# Shaping a nanobody against an L,D-transpeptidase

The target is an L,D-transpeptidase from Gammaproteobacteria: MPPAFARRCGRGLAPGAAWAPAVALCGALLLAPGQTAAAETWLLIDTGERVLQVMDGERAVHRFENIAIGRGGAASRRARGDTQTPLGTFRISSIREETRYHRFFGINYPALDDALRAHASGKIDDAELAAIRRAHELGREPPASTPLGGNIGIHGLGAGDPRVHEDFNWTDGCIALTNEQVDELSQWVRPRMIVVIR

The starting binder is a nanobody of 120 residues: QVQLQESGGGLVQPGGSLRLSCAASGSISSFYYMGWYRQDPGKGRELVALIFPDGQTGYAGSVKGRFTISRDNAKNTVYLEMSSLKPEDTAVYYCNAFRYDGDGIAESFWGQGTQVTVSS

Predicted complex (target, then binder):
């Protein structure tokens, strides 16, 4: 869209001239729907239905079925080593290509509310809470070394067996898609994109 | 390189039982999962059962309730106990183990297979 159009800077076009609205097709606004949608979209992961949806507002604009989650299921109070996928609201904190998982979209788990609850119950100490809080303040991925764990994300299979993925939740807590699905998802994923896991 | 050796296959009548063993040449604690697959001639390998290091298991629907996968870390061995065997369980059974090495590269190891034949 235009602009700018070459706009009228320096041009003496009179209203009655046959100023074509050619509008400008230059740069113009043939906004591809995808560009606008990508800027506004967020991810909804339904762990019970095993579905990941790309959302624009309340409308699903794409759907990935048969995702896998952690072997321990989904939980709002997961800890390092329990193989559970964390429920909650997160943001994309890293976008990587990896030989292990094909692609990896990290999320900022633990969220601050995870950390506050864990601190209140004595599962993490003051220094651990402070480290998680500082990561969120700086827009960085929280440390994985606390009792809450970390390194949670959305990733492909890499060289893993698609037959295992078809039938089982098999991860240590991440959300897994097929390699083809995660390639397709990469068209929408951007830094700080909201991810809701329910 | 880890080697996997299956044993325990054979000929059995319908309704019978067999126990398959898969012995690994190294520690099975290093694998992300181990499992059993089976293959009819001319077809792809079908996943039968999986076991994870924490003892969680999974089964194909066709064998659930009849087959049990287990592991013995001290012997570096995974077992498949098969009961109520049917002619359609006839196949070559393969042990598989999967892990990532220290550089994050996927490694998948397969045994040579053991024949199970269920026939009256």
């Amino acid at each position: 869209m235009p602009p700018a159009f070459a706009r009228r800077c320096g041009r003496g076009l009179a209203p009655g001239a046959a100023w074509a609205p050619a509008v400008a097709l230059c740069g113009a606004l043939l906004l591809a729907p995808g560009q606008t949608a990508a800027a506004e979209t967020w991810l909804l992961i339904d762990t019970g239905e095993r579905v990941l949806q790309v959302m624009d507002g309340e409308r699903a604009v794409h759907r990935f079925e048969n995702i896998a989650i952690g072997r321990g299921g989904a939980a709002s109070r997961r800890a390092r080593g329990d193989t559970q996928t964390p429920l909650g609201t997160f943001r994309i904190s890293s976008i990587r290509e990896e030989t292990r998982y094909h692609r990896f979209f990290g999320i900022n788990y633990p969220a601050l509310d995870d950390a506050l609850r864990a601190h209140a119950s004595g599962k993490i100490d003051d220094a651990e809470l402070a480290a998680i809080r500082r990561a969120h303040e700086l827009g960085r991925e929280p440390p994985a070394s606390t009792p809450l764990g970390g390194n949670i994300g959305i990733h492909g299979l890499g060289a893993g067996d698609p037959r295992v993925h078809e039938d089982f939740n098999w991860t240590d807590g991440c959300i897994a898609l097929t390699n083809e699905q995660v390639d397709e998802l990469s068209q929408w994923v951007r830094p700080r994109m909201i991810v809701v896991i329910r | 390189q880890v080697q996997l050796q299956e044993s325990g296959g054979g000929l059995v009548q319908p309704g019978g039982s067999l126990r398959l063993s898969c012995a690994a040449s190294g520690s099975i604690s290093s694998f992300y999962y181990m499992g059993w697959y089976r293959q009819d001639p001319g077809k792809g390998r079908e996943l039968v059962a999986l076991i994870f290091p924490d003892g969680q298991t999974g089964y194909a629907g066709s064998v659930k309730g009849r087959f049990t996968i287990s592991r013995d870390n001290a012997k570096n061995t995974v077992y498949l106990e098969m009961s109520s065997l049917k002619p359609e369980d006839t196949a070559v059974y393969y042990c598989n183990a999967f892990r990532y090495d220290g550089d994050g590269i996927a490694e998948s190891f397969w045994g040579q297979g053991t024949q199970v034949t269920v026939s009256s």

Numbering runs sequentially along each chain and follows no antibody scheme. The site is made mostly of target loops, including R71, T83, E98 to Y101, L157, A159 to D161, F168 and W170 to D172, with R163 and V164 on a helix. It mixes nonpolar surface with charged side chains and exposed backbone.

In the binder's CDR1 loop, Y32 lies against target W170 and Y33 against target V164. In CDR2, F52, D54 and Q56 gather around target R71, while L50 joins framework L47 over target V164 and F168. Framework Y37 and R45 hydrogen-bond to target D161 and R163, respectively. In CDR3, F98 and A106 meet target A159, and Y100 meets target R100.

All structures and binding outcomes here are computed predictions, and none has been tested by experiment. Each variant is made from the running best, which at first is the starting design.

## 1. G58L

Binder G58, in CDR2, only grazes target F168. Incorporating G58L is predicted to reduce affinity sharply, so the starting design stays. The variant cannot be placed reliably on the target, leaving no new contacts to inspect. Glycine has no side chain and permits unusual backbone angles, and either property may matter here.

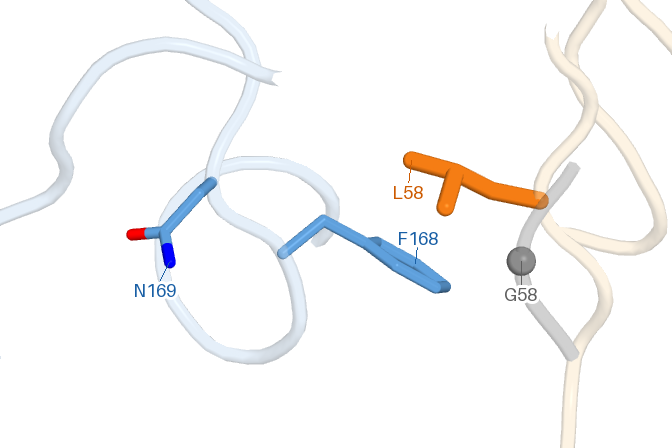
G58L beside target F168 and N169, with the old side chain in gray, the new one in orange and target residues in blue. Throughout, dashed lines are the polar contacts of just the one model drawn; the text goes by what most predictions agree on, which may be fewer bonds.

## 2. D101L/G104L

Both mutations are in CDR3, where D101 has no stable target contact and G104 brushes target T99 and R100. D101L/G104L is worth a look, because it improves predicted binding, and it becomes the running best.

L104 rests against target E98 and T99, while L101 still has no partner. Binder D103 gains a backbone-to-backbone hydrogen bond with target R100, and binder Y100 loses its bond to that residue's backbone. The added packing may explain the gain, but neither mutation is tested alone.

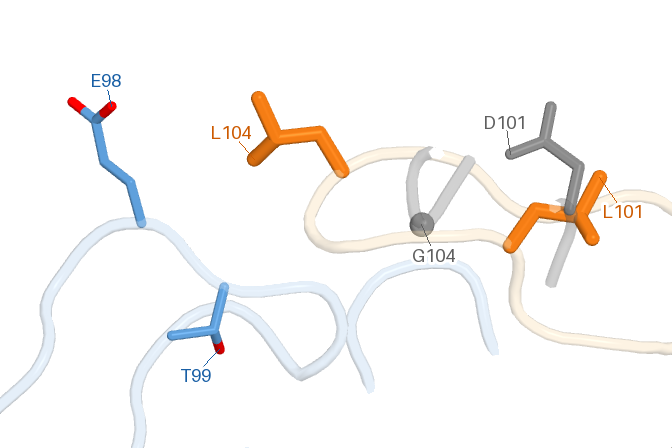
D101L/G104L with target E98 and T99, the old binder laid onto the new pose.

## 3. Y33S

Y33, in CDR1, sets its ring against target V164. Versus the running best, Y33S is predicted to bind worse and is dropped. Serine keeps no lasting contact, probably because it is too short to reach the valine. A new contact between binder D103 and target T99 does not make up the difference.

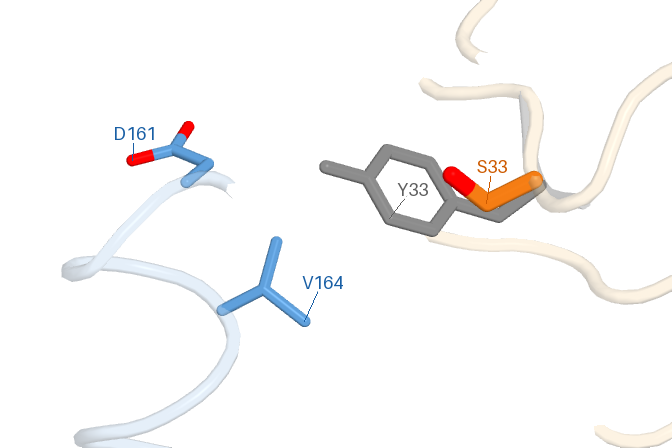
Y33S with target D161 and V164.

## 4. Y32S

The neighbouring CDR1 tyrosine, Y32, lies against target W170 and D172. The predicted outcome of Y32S is a loss of binding, so the tyrosine stays.

S32 has no stable hold on the target. Binder Y100 now touches target W170, and binder Q56 loses a hydrogen bond to target T83. Tryptophan offers a broad, flat surface, which a small polar side chain is probably unable to cover.

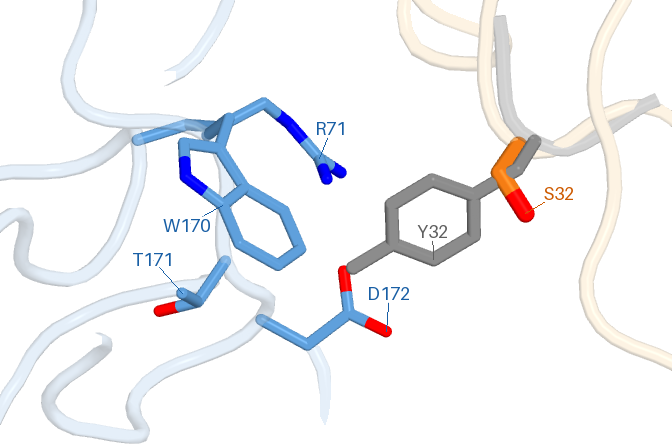
Y32S with target R71, W170, T171 and D172.

## 5. Y59T

Y59, in CDR2, makes only glancing contact with target F168. Incorporating Y59T is expected to boost affinity, and the mutation is carried forward. T59 touches target F168 just as lightly, so the contacts do not explain the gain.

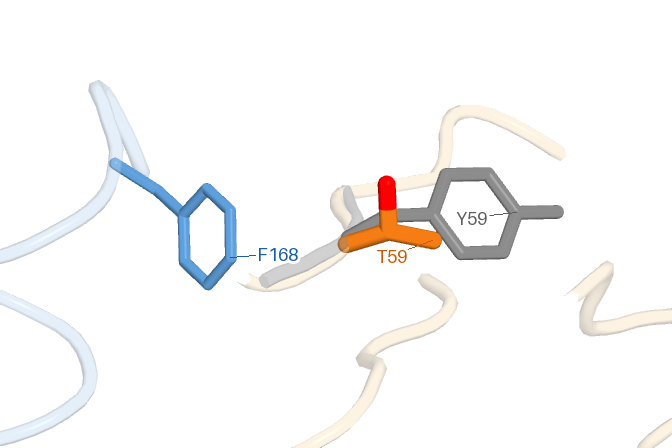
Y59T beside target F168.

## 6. Y33I

This mutation replaces the CDR1 ring on target V164 with a branched aliphatic side chain. Y33I deserves a look, because it severely impairs modelled binding, and it is discarded. No dependable pose emerges. Taken with Y33S, this suggests that the position needs the reach or shape of tyrosine, and that being hydrophobic is not enough.

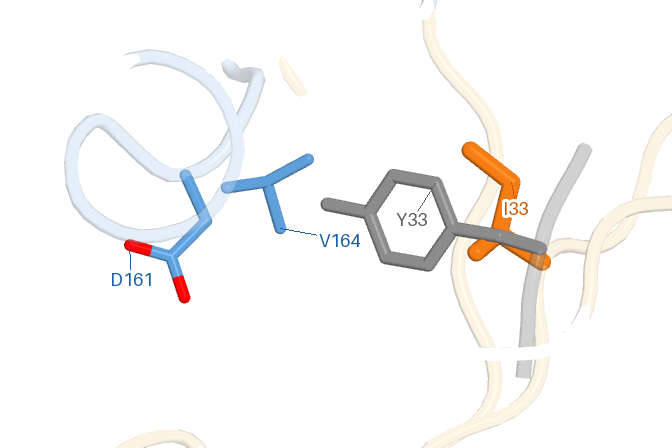
Y33I with target D161 and V164, the variant laid onto the earlier design's pose.

## 7. G58V

Valine now replaces the CDR2 glycine at the edge of target F168. Versus the running best, G58V is predicted to bind far worse, so G58 stays.

V58 does press against target F168, but binder L50 loses its own contact with that ring. The added bulk may disturb packing that already works. A new contact has to be weighed against whatever it displaces.

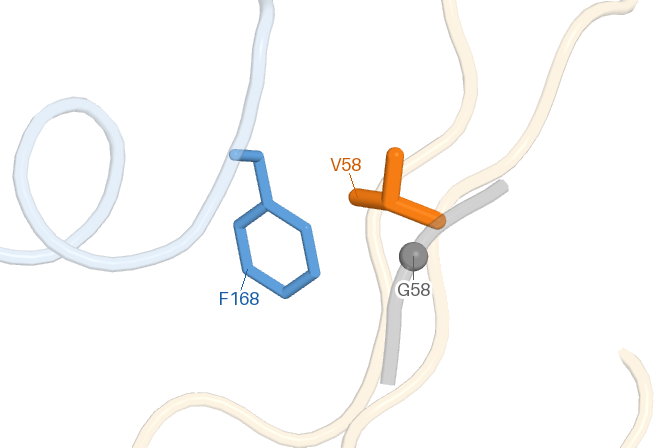
G58V beside target F168.

## 8. G58K/T59Y

Binder G58 and T59 both skim target F168, and this variant puts lysine at the first while restoring tyrosine at the second. The computed outcome of G58K/T59Y is a loss of binding, and neither mutation is kept.

K58 lies against target F168, while Y59 stays peripheral. Because T59Y undoes an earlier gain, the loss cannot be assigned to lysine alone.

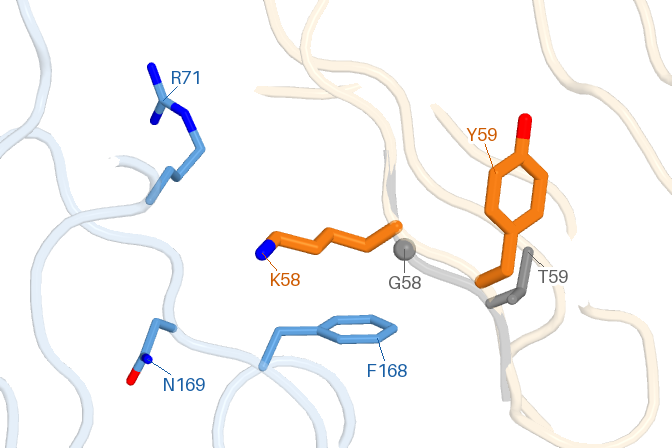
G58K/T59Y with target R71, F168 and N169.

## 9. Y32L/G102P

Y32 in CDR1 rests on target W170, and G102 in CDR3 lightly touches target R100. Incorporating Y32L/G102P is predicted to reduce affinity, and the pair is set aside.

L32 still meets target W170 and P102 still grazes target R100, but the backbone bond between binder D103 and target R100 disappears. Leucine may be a poorer partner for tryptophan, or proline may restrict the loop. This variant cannot separate the two.

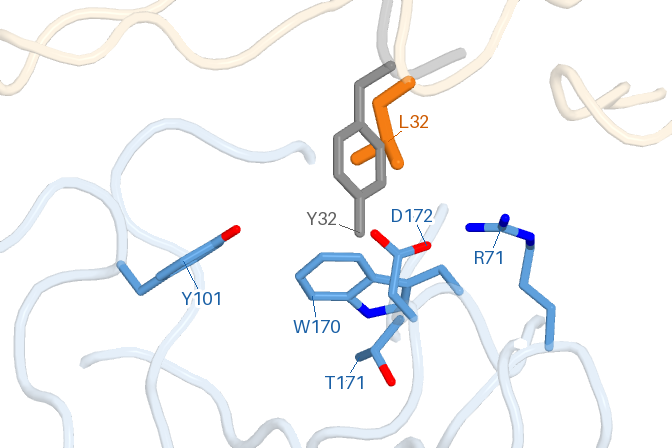
Y32L with target R71, Y101, W170, T171 and D172.

## 10. D103E

D103, in CDR3, bonds through its backbone to the backbone of target R100. D103E is worth noting, because it hardly moves predicted binding, and the running best keeps D103. Glutamate makes the same bond. This fits a main-chain interaction that tolerates a slightly longer side chain of the same charge.

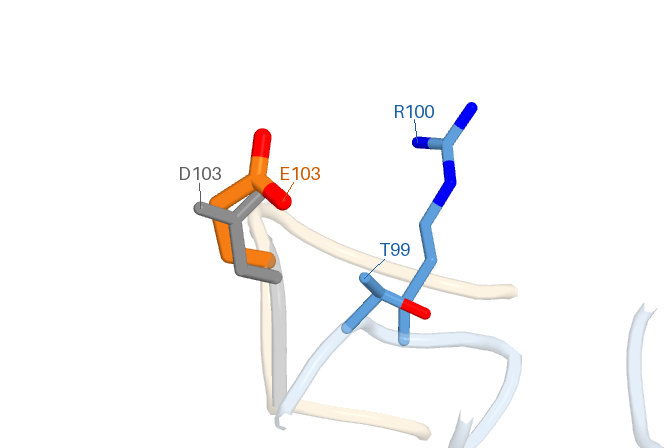
D103E with target T99 and R100.

## 11. Y100T

Binder Y100, in CDR3, lies against target R100 and Y101 and hydrogen-bonds to the backbone of target L157. Versus the running best, Y100T binds far worse in the prediction and is rejected.

T100 still touches target R100 and Y101, but the bond to target L157 is gone. Binder Y32 gains a hydrogen bond to target D172 and binder A106 meets target R100, without rescuing the variant. Threonine also has a hydroxyl, but probably cannot carry it far enough.

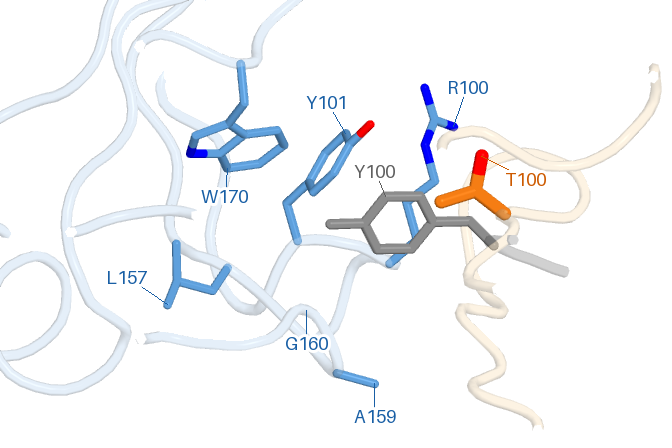
Y100T with target R100, Y101, L157 and nearby residues.

## 12. Q56H

Q56, in CDR2, leans on target R71 and hydrogen-bonds to target T83. The predicted outcome of Q56H is a gain in binding, making this the running best.

H56 keeps the contact with target R71 but not the bond to target T83, and binder D103 loses its backbone bond to target R100. A flat imidazole ring may suit arginine's flat guanidinium group, although the contacts alone do not account for the gain.

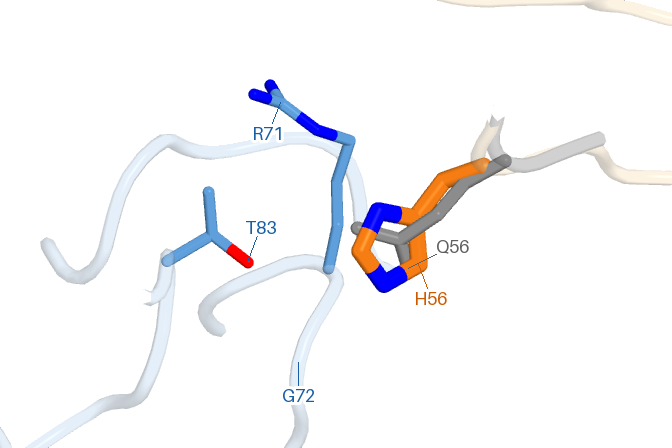
Q56H with target R71, G72 and T83.

## 13. D54Y/Y100V

D54 in CDR2 forms a salt bridge with target R71, while Y100 in CDR3 engages target R100, Y101 and L157. Incorporating D54Y/Y100V is expected to reduce affinity greatly, so both original residues stay.

The model finds no trustworthy arrangement of the complex. One mutation removes the charge that pairs with arginine, and the other removes a ring and its hydroxyl. Either or both could be responsible.

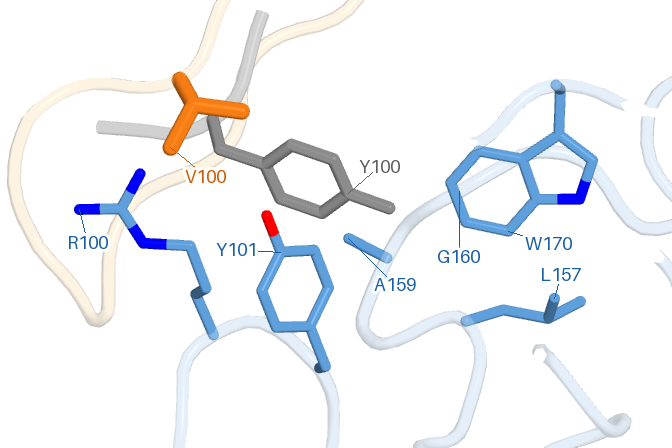
Y100V with target R100, Y101, L157 and nearby residues, the variant laid onto the earlier design's pose.

## 14. Y32V

In the running best, binder Y32 both covers target W170 and hydrogen-bonds to its backbone. Y32V merits attention, because it strongly impairs predicted binding, and it is not kept.

V32 makes no sustained contact, and the return of binder D103's backbone bond to target R100 does not compensate. Serine, leucine and valine all lack a hydroxyl at the end of an aromatic ring, which appears to be what this position needs.

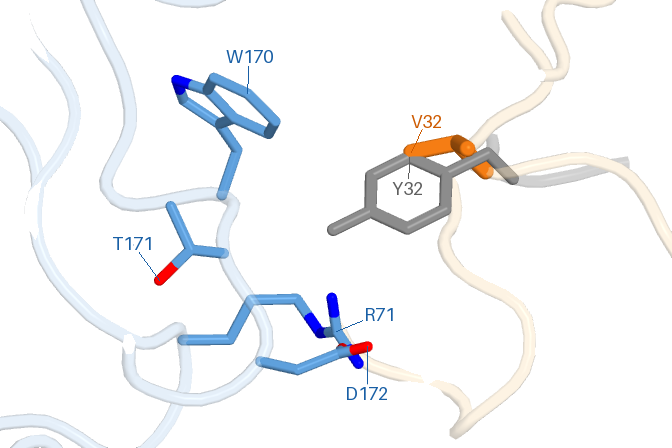
Y32V with target R71, W170, T171 and D172.

## 15. F98Y/Y100R

In CDR3, F98 covers target A159 and G160, while Y100 touches target R100 and Y101 and bonds to target L157. Versus the running best, F98Y/Y100R is predicted to bind much worse and is dropped.

Y98 retains only target G160, and the binder's new arginine retains only target R100. Bringing two positive side chains together may add to the cost of the lost contacts, though the share of each mutation is unknown.

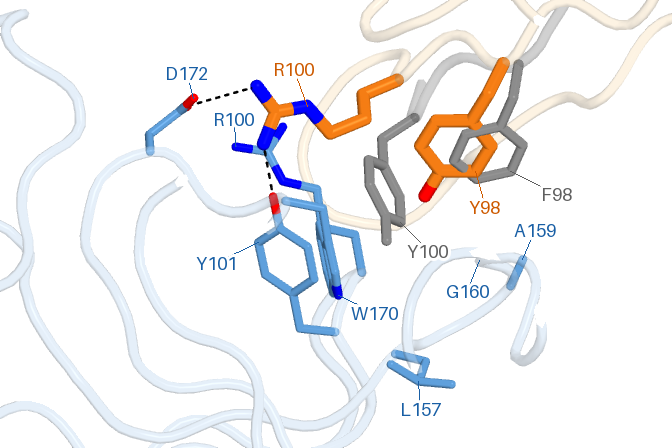
F98Y/Y100R with target R100, Y101, L157, A159, G160 and nearby residues.

## 16. I105G

I105 sits in CDR3 with no persistent target contact. The computed outcome of I105G is a gain in binding, and the mutation joins the running best.

G105 just brushes target R100, and binder D103 regains its backbone bond to that residue. Glycine's flexibility may let the loop settle against the target, so the benefit could be indirect.

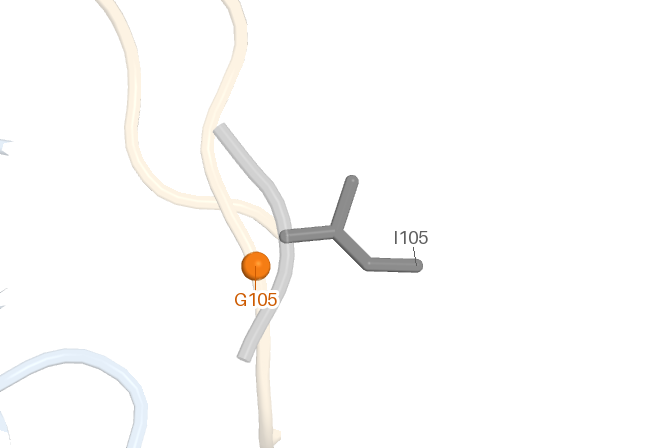
I105G, with no target residue close enough to be drawn.

## 17. Y33P

Binder Y33 now hydrogen-bonds to the backbone of target D161 as well as resting on target V164. Incorporating Y33P is predicted to reduce affinity steeply, so Y33 stays. Proline holds neither contact and may also distort CDR1. As with serine and isoleucine, loss of the long aromatic side chain is the likely cause.

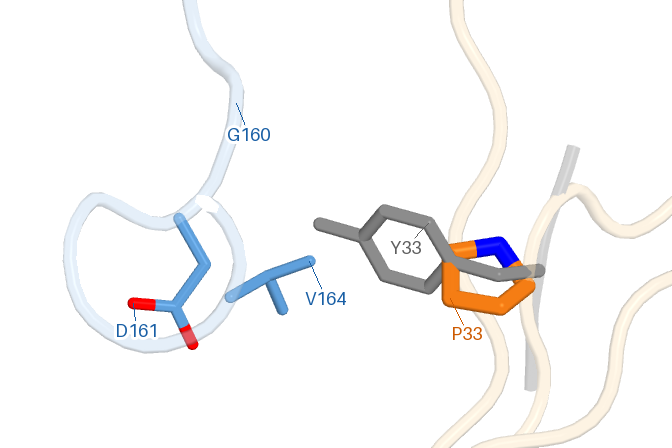
Y33P with target G160, D161 and V164.

## 18. H56Q

Binder H56 lies against target R71, and this mutation restores the starting glutamine. H56Q is worth a look, because it impairs predicted binding, and histidine is retained. Q56 still touches target R71, without recovering its earlier bond to target T83. The swap favors histidine in both directions, consistent with a ring being the better partner for this arginine.

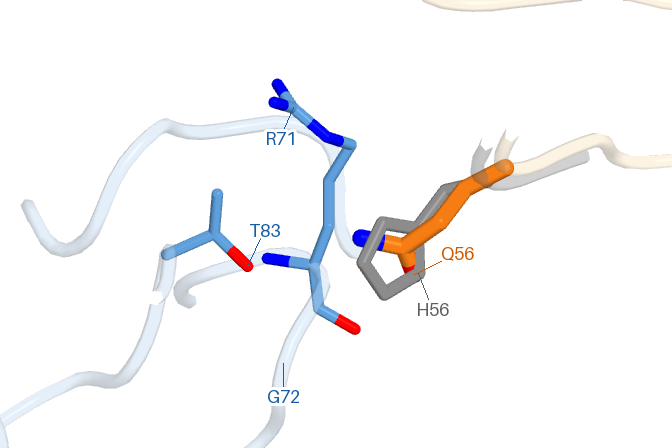
H56Q with target R71, G72 and T83.

## The final design and what the target wants

The overall best carries Q56H/Y59T/D101L/G104L/I105G. It is predicted to bind far better than the start, and its interface is modelled with confidence.

Its sequence is: QVQLQESGGGLVQPGGSLRLSCAASGSISSFYYMGWYRQDPGKGRELVALIFPDGHTGTAGSVKGRFTISRDNAKNTVYLEMSSLKPEDTAVYYCNAFRYLGDLGAESFWGQGTQVTVSS

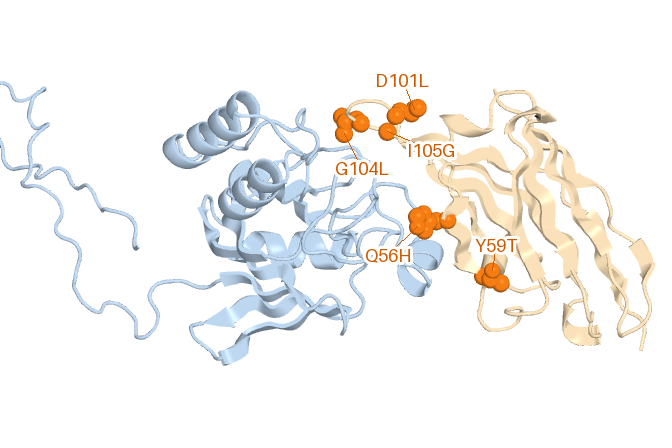
The whole final complex, with the target in pale blue, the binder in pale orange and the side chains that differ from the start as orange spheres.

The predictions favor tyrosine at binder positions 32, 33 and 100, each combining packing with hydrogen bonding to target backbone. Y32 engages target W170 and D172, Y33 spans target V164 and D161, and Y100 links target R100 and Y101 with target L157. Every variant that replaces one of them fares worse.

Around target R71, the predictions prefer histidine to glutamine at binder position 56, alongside aromatic F52 and acidic D54. Binder L47 and L50 cover target V164 and F168, binder F98 covers target A159 and G160, and binder Y37 and R45 bond to target D161 and R163. Apart from position 56, none of these is mutated alone, so their value is inferred from the contacts.

In CDR3, the predictions favor the L101/L104 pair and glycine at 105, in a loop whose backbone bonds to target R100. In CDR2, they favor threonine over tyrosine at 59 and glycine at 58. They argue against adding bulk at position 58, even when it reaches target F168, and against trading the interface tyrosines for side chains that cannot both pack and reach the target's backbone.